# Reading a nanobody interface, one mutant at a time

The target is a CRISPR-associated protein from Saprospirales.

Target sequence: MLLNLTNHPSPRWSDKQLAAANDQFGGVQDLPFPNIPSGATTEEVDALAEEYLQKVTEAAPAAVLLQGEFTFVYALTARLQAQGVAVVVGTSERNVEERDGKKIVQFDFVQFRAYPSTSKQKAST

Starting nanobody, numbered sequentially rather than by an antibody scheme: QLQLVESGGGLVQAGGSMRLSCAASRNIDDYVVGWHRQAPGKQRELVAKIVDDKLIYADSVKGRFTISRDNTKNTVYLQMNSLKVEDTAVYYCAAVLQGGPLFYWGQGTQVTVSS

The two are predicted to dock like this:
Amino acid sequence: MLLNLTNHPSPRWSDKQLAAANDQFGGVQDLPFPNIPSGATTEEVDALAEEYLQKVTEAAPAAVLLQGEFTFVYALTARLQAQGVAVVVGTSERNVEERDGKKIVQFDFVQFRAYPSTSKQKAST
Amino acid sequence: QLQLVESGGGLVQAGGSMRLSCAASRNIDDYVVGWHRQAPGKQRELVAKIVDDKLIYADSVKGRFTISRDNTKNTVYLQMNSLKVEDTAVYYCAAVLQGGPLFYWGQGTQVTVSS
Repeated sequence: MLLNLTNHPSPRWSDKQLAAANDQFGGVQDLPFPNIPSGATTEEVDALAEEYLQKVTEAAPAAVLLQGEFTFVYALTARLQAQGVAVVVGTSERNVEERDGKKIVQFDFVQFRAYPSTSKQKAST
Repeated sequence: QLQLVESGGGLVQAGGSMRLSCAASRNIDDYVVGWHRQAPGKQRELVAKIVDDKLIYADSVKGRFTISRDNTKNTVYLQMNSLKVEDTAVYYCAAVLQGGPLFYWGQGTQVTVSS
């Protein structure tokens, strides 16, 4: 399954995004994104990323959908990728429709995109 | 593109053993390969995977299950020993290119462990 580690719970996803998670990862499970206090230190964010690495391992996902506070996302992504866990984001297109003089803004899910691996080595053999 | 076909599932008594096989339609040397399972009413979960020759197991199966691969046959195996009723699930073979989001799945094979 896809472990949804974001502030957007899966019951509120579009049918398209739910279908994509089911087809690509065999389902979805939510893990609420932690609160990252604005006063937290780098060390505190790192410790929280270590805690959440354990939570992810216990859930045994195929991949993690990870979006939120940048420093936590960076720290956890590095740890997950080091263990061969795929880390993705959801991409969307912003569509604007006008109806009866009102602008209606919609975000339409497009795909799950992997975080690039900065430590990724091509298999040379 | 890549096709995966599982075999070896069936009915087994608790405490028994079973071996699953997954045949790939082409070379999978560059893929992260593994087994996932989905029990009734549960989410599909990782059982075991091979990452750069590291063998990674879910805590629930450590010491009982062994994953292996034969790259000359493009085949991945799951040896399951000391089976429990809780191991009853559909087992799926999976493959993904490192860093890529696209998983290839087999159709699944049913494993039923009776008490």

Every structure and binding outcome here is computed, and none has been measured.

## CDR2, CDR3 and CDR1

What happens when the binder's CDR2 takes the mutation I56T?

Prediction: a large loss relative to the starting design, our current lead. Ile56 only grazes target Gln83, yet with the smaller, polar threonine the binder cannot be placed confidently. So faint a contact does not explain so large an effect.

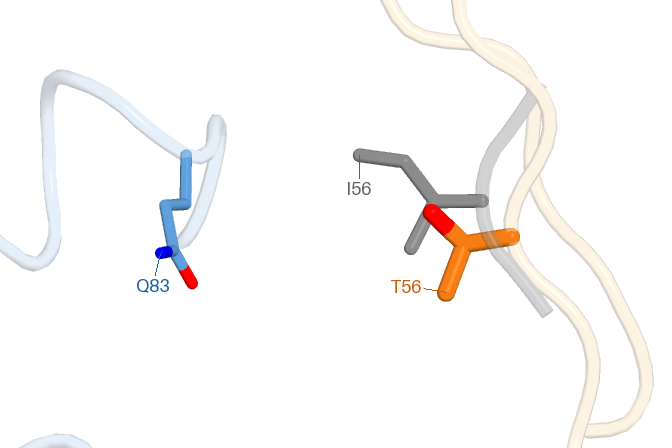
I56T beside target Gln83, with the old side chain gray, the new one orange and target residues blue. Here and below, any dashes link polar atoms that lie close in one sampled model; the text counts only contacts that most of the models share.

How does the CDR3 double mutant P101Y/F103Q fare?

Prediction: it is strongly disfavored by the calculation. In the lead, Pro101 rests on target Ala114, and Phe103 lies against target Phe25, Ala62 and Ala86. The mutant has no reliable pose. Polar glutamine plausibly suits that nonpolar patch poorly, though the two mutations cannot be separated here.

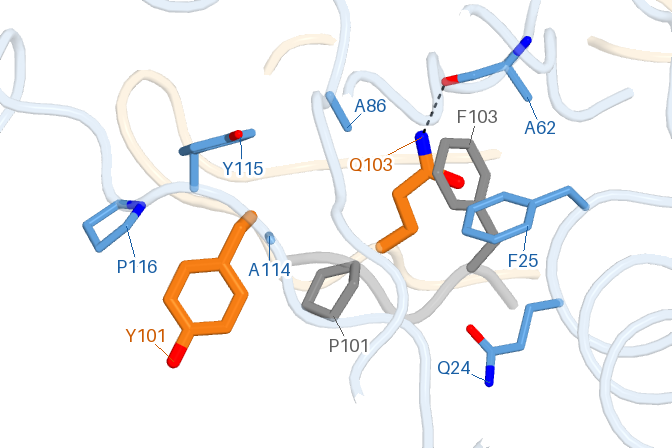
P101Y/F103Q with target residues including Phe25, Ala62, Ala86 and Ala114.

What does D30N, which removes a negative charge from CDR1, do?

Prediction: it is expected to reduce affinity. Asp30 has no steady partner on the target in the lead, but the asparagine mutant's placement becomes uncertain. The contacts offer no reason.

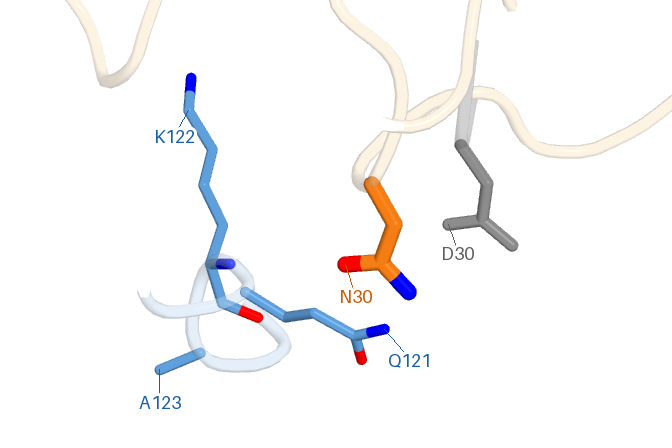
D30N with target Gln121, Lys122 and Ala123.

And K49L, in CDR2?

Prediction: a large loss. Lys49 donates a hydrogen bond to the backbone of target Gly84, just past the end of a helix. A leucine side chain cannot make that bond, which may be why no convincing complex emerges.

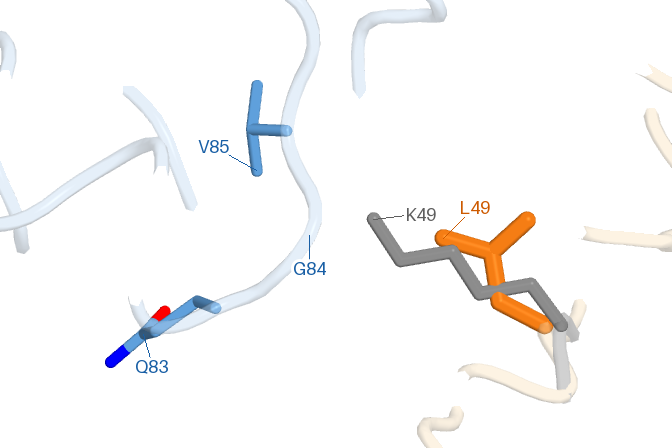
K49L laid onto the lead's pose, with target Gln83, Gly84 and Val85.

Two residues along, what follows from V51R?

Prediction: the mutant underperforms badly in silico. Val51 sits against target Gly84, whereas the arginine version finds no dependable orientation. Glycine leaves its backbone exposed, and a long, charged side chain may be a poor cover for it.

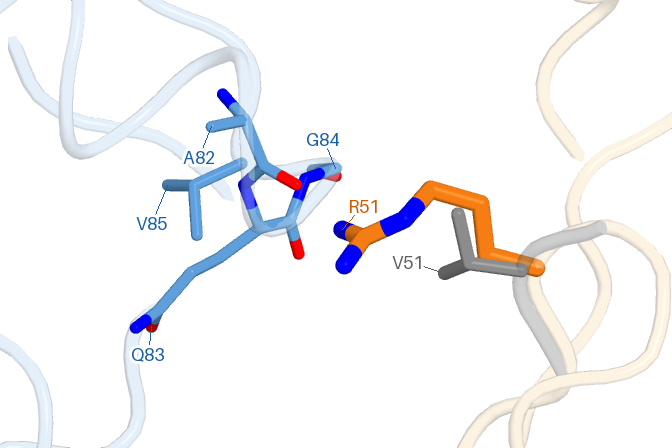
V51R superimposed on the lead's pose, with target Ala82, Gln83, Gly84 and Val85.

What if CDR3 takes a bulky aromatic, through P101W?

Prediction: essentially no change, so the lead stays. Trp101 leans on target Ala114 just as proline did. The position appears to have room for a large ring without profiting from it.

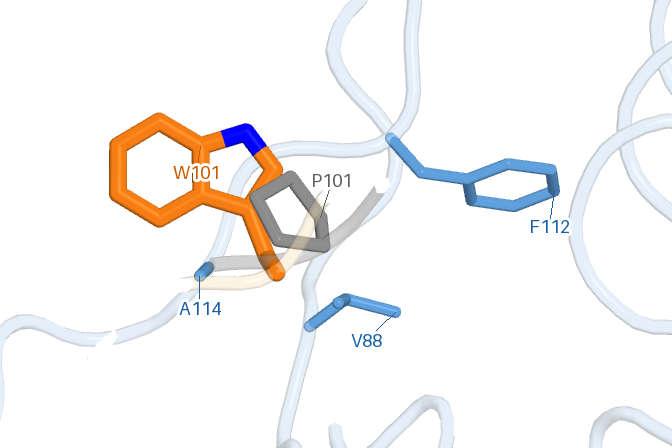
P101W with target Val88, Phe112 and Ala114.

Where does I56L/G100L, spanning CDR2 and CDR3, leave us?

Prediction: the pair is disfavored. Leu56 brushes target Gln83 as isoleucine did. Gly100 lightly touches target Ala86 and Ala114, and Leu100 keeps only the touch on Ala114. The added bulk buys no packing and may cost the loop glycine's flexibility, but either mutation could be responsible.

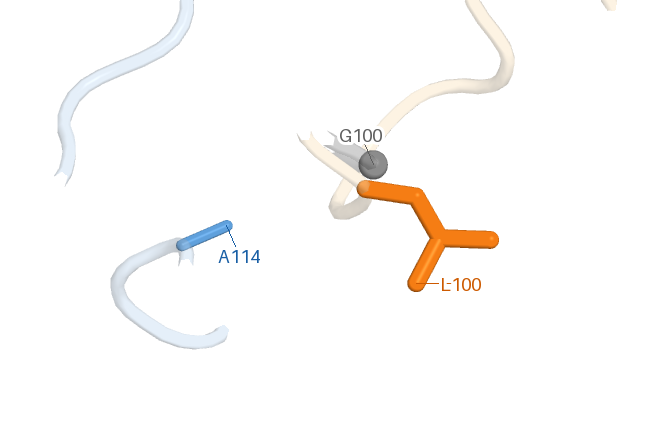
G100L beside target Ala114.

## Around target Gly84 and Ala114

Back in CDR2, what does V51F bring?

Prediction: a large gain, and this mutant becomes the current lead. Valine reached only target Gly84, while Phe51 covers Ala82, Gln83 and Gly84. A broad, flat ring probably suits this helix end because it can lie across several residues and bury more surface.

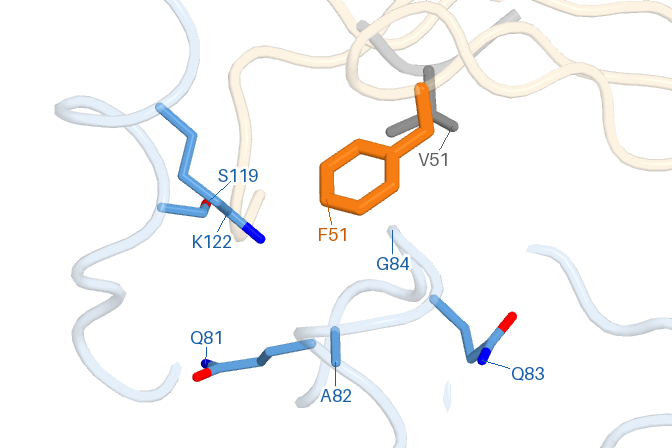
V51F with target residues including Ala82, Gln83 and Gly84.

With Phe51 carried forward, what is the effect of L97K in CDR3?

Prediction: about level with the lead, and the mutation is not kept. Neither leucine nor lysine engages the target steadily. Elsewhere, binder Arg44 loses its packing against target Gly26, at no evident net cost.

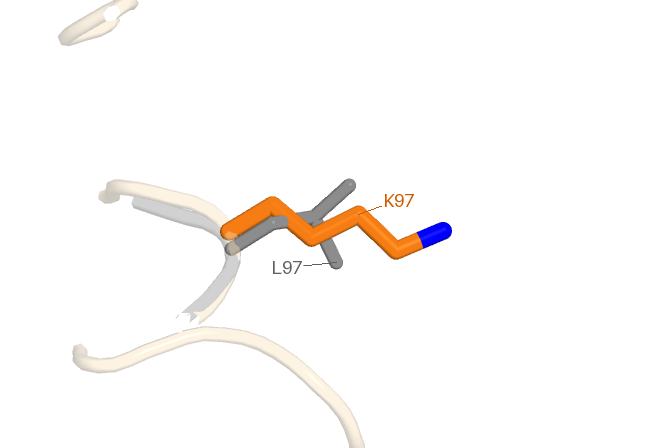
L97K, with no target residue near enough to be drawn.

How does the calculation treat F51S in CDR2?

Prediction: it is expected to reduce affinity sharply. The ring that spanned target Ala82, Gln83 and Gly84 is gone, and no trustworthy pose remains. Serine is probably too small and polar to replace that packing.

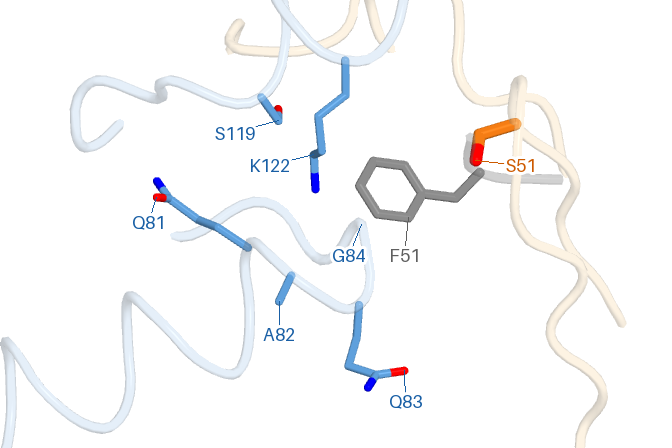
F51S laid onto the lead's pose, with target residues including Ala82, Gln83 and Gly84.

What about P101M/F103L, which keeps both CDR3 positions nonpolar?

Prediction: a large loss. The lead sets Pro101 on target Ala114 and Phe103 on target Phe25, Ala62 and Ala86, while the mutant's binding mode is unresolved. Since position 101 tolerated tryptophan, suspicion falls on Leu103, hinting that hydrophobicity alone is not enough there.

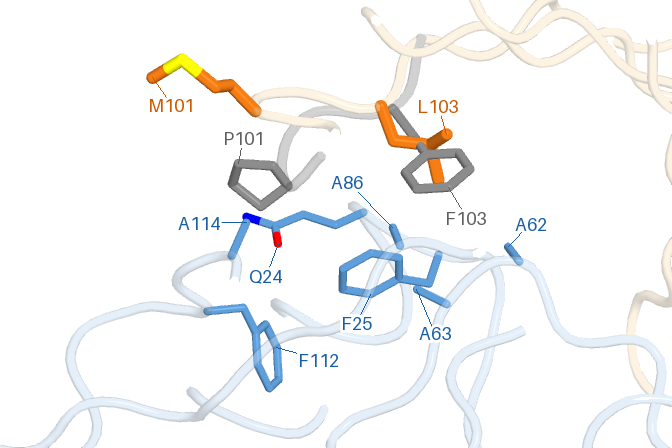
P101M/F103L overlaid on the lead's pose, with target residues including Phe25, Ala62, Ala86 and Ala114.

What comes of changing CDR2 and CDR3 together with K49W/G100L?

Prediction: the mutant is heavily disfavored. In this lead, Lys49 hydrogen-bonds to the backbones of target Gln83 and Gly84, and Gly100 skims target Ala114. The mutant cannot be positioned with confidence. Rigid tryptophan is unlikely to reproduce lysine's bonds, in keeping with K49L, although G100L may contribute.

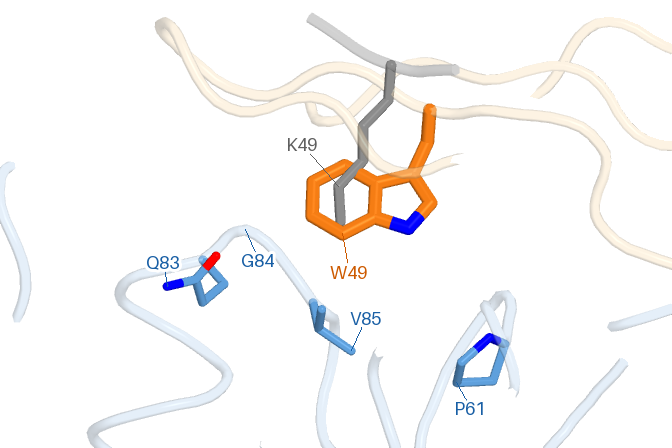
K49W with target Pro61, Gln83, Gly84 and Val85.

How does F51I in CDR2 compare with the lead?

Prediction: it underperforms by a wide margin. Packing across target Ala82, Gln83 and Gly84 gives way to an uncertain pose. Isoleucine is hydrophobic but branched like the original valine, so phenylalanine's advantage seems to lie in its reach and flatness.

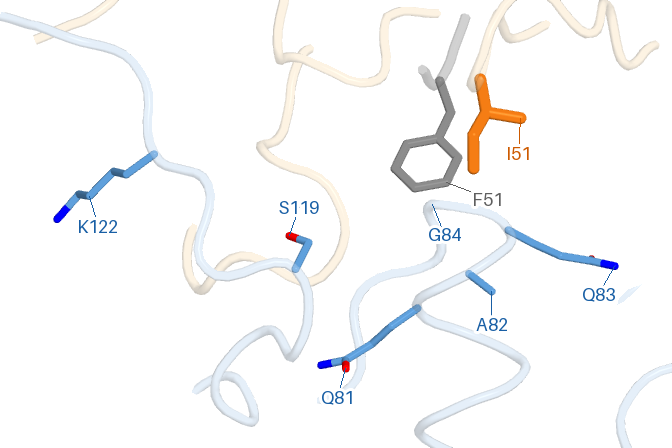
F51I with target residues including Ala82, Gln83 and Gly84.

## Along CDR3 and into CDR1

What should we expect from Q98T/G100F in CDR3?

Prediction: a large loss. In the lead, Gln98 hydrogen-bonds to target Ser119 and the backbone of Lys120, while Gly100 just reaches target Ala114. The mutant settles into no clear pose. Threonine may be too short for those bonds, or phenylalanine may crowd the loop.

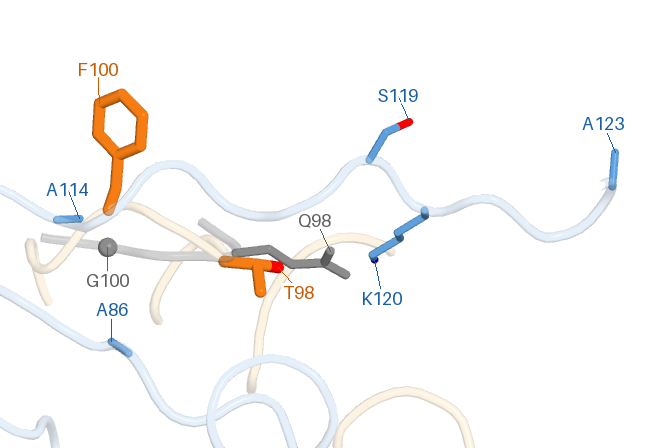
Q98T/G100F with target residues including Ala114, Ser119 and Lys120.

Which way does I28T/P101A, in CDR1 and CDR3, move the design?

Prediction: it is expected to enhance affinity, and both mutations join Phe51 in the current lead. Binder position 28 makes no steady contact before or after, and Ala101 meets target Ala114 as proline did. These contacts do not explain the gain, and neither mutation can be credited alone.

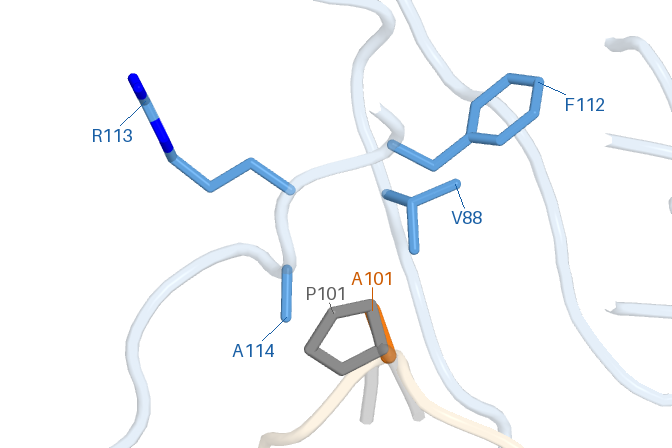
P101A with target Val88, Phe112, Arg113 and Ala114.

And two isoleucines in CDR3, A101I/F103I?

Prediction: strongly disfavored. In the lead, Ala101 touches target Ala114 and Phe103 nestles among target Phe25, Ala62, Ala63 and Ala86. The mutant yields no credible placement. Every mutant lacking Phe103 shows a large predicted loss, which implicates its ring, though position 101 always changes alongside it.

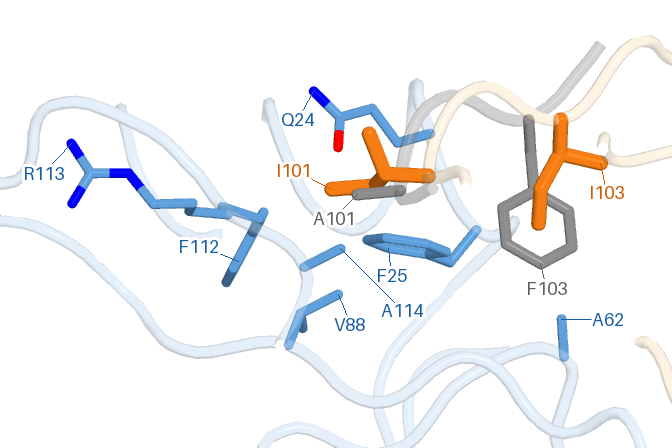
A101I/F103I with target residues including Phe25, Ala62 and Ala114.

## The whole interface

The best design carries I28T/V51F/P101A. It far outperforms the start in silico, and its interface is predicted with confidence.

Final sequence: QLQLVESGGGLVQAGGSMRLSCAASRNTDDYVVGWHRQAPGKQRELVAKIFDDKLIYADSVKGRFTISRDNTKNTVYLQMNSLKVEDTAVYYCAAVLQGGALFYWGQGTQVTVSS

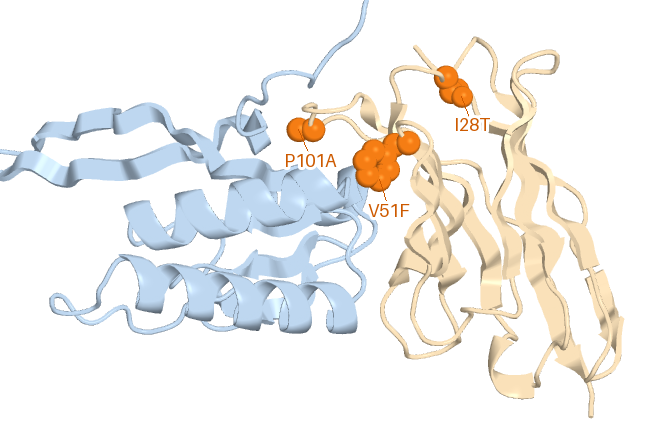
The final complex, with the target pale blue, the binder pale orange and the side chains changed by I28T/V51F/P101A as orange spheres.

What does this target want from a binder? Around target Gln83 and Gly84, the predictions favor a flat aromatic at binder position 51 and lysine at 49 to bond with the backbone. On the nonpolar patch of target Phe25, Ala62, Ala63 and Ala86, they favor keeping binder Phe103. Position 101, facing target Ala114, is more permissive, with alanine in the best design. Binder Gln98, against target Lys120, and Gly100 seem worth keeping, though that evidence comes from double mutants.

The binder's framework also contributes, although no mutant tests it. Gln43, Arg44, Leu46 and Trp105 hydrogen-bond to the target backbone at Val28, Met1, Ala60 and Gln24 respectively, and His36 and Trp105 press against target Ala62. In the final model, binder Lys54 in CDR2 also bonds to the backbone of target Ala82, and binder Asp30 in CDR1 meets target Lys122.

The predictions argue against small, branched or charged residues at 51, hydrophobic replacements at 49, bulk at 100 and loss of the ring at 103. They also favor leaving Asp30 and Ile56 alone, since even modest changes there bring predicted losses.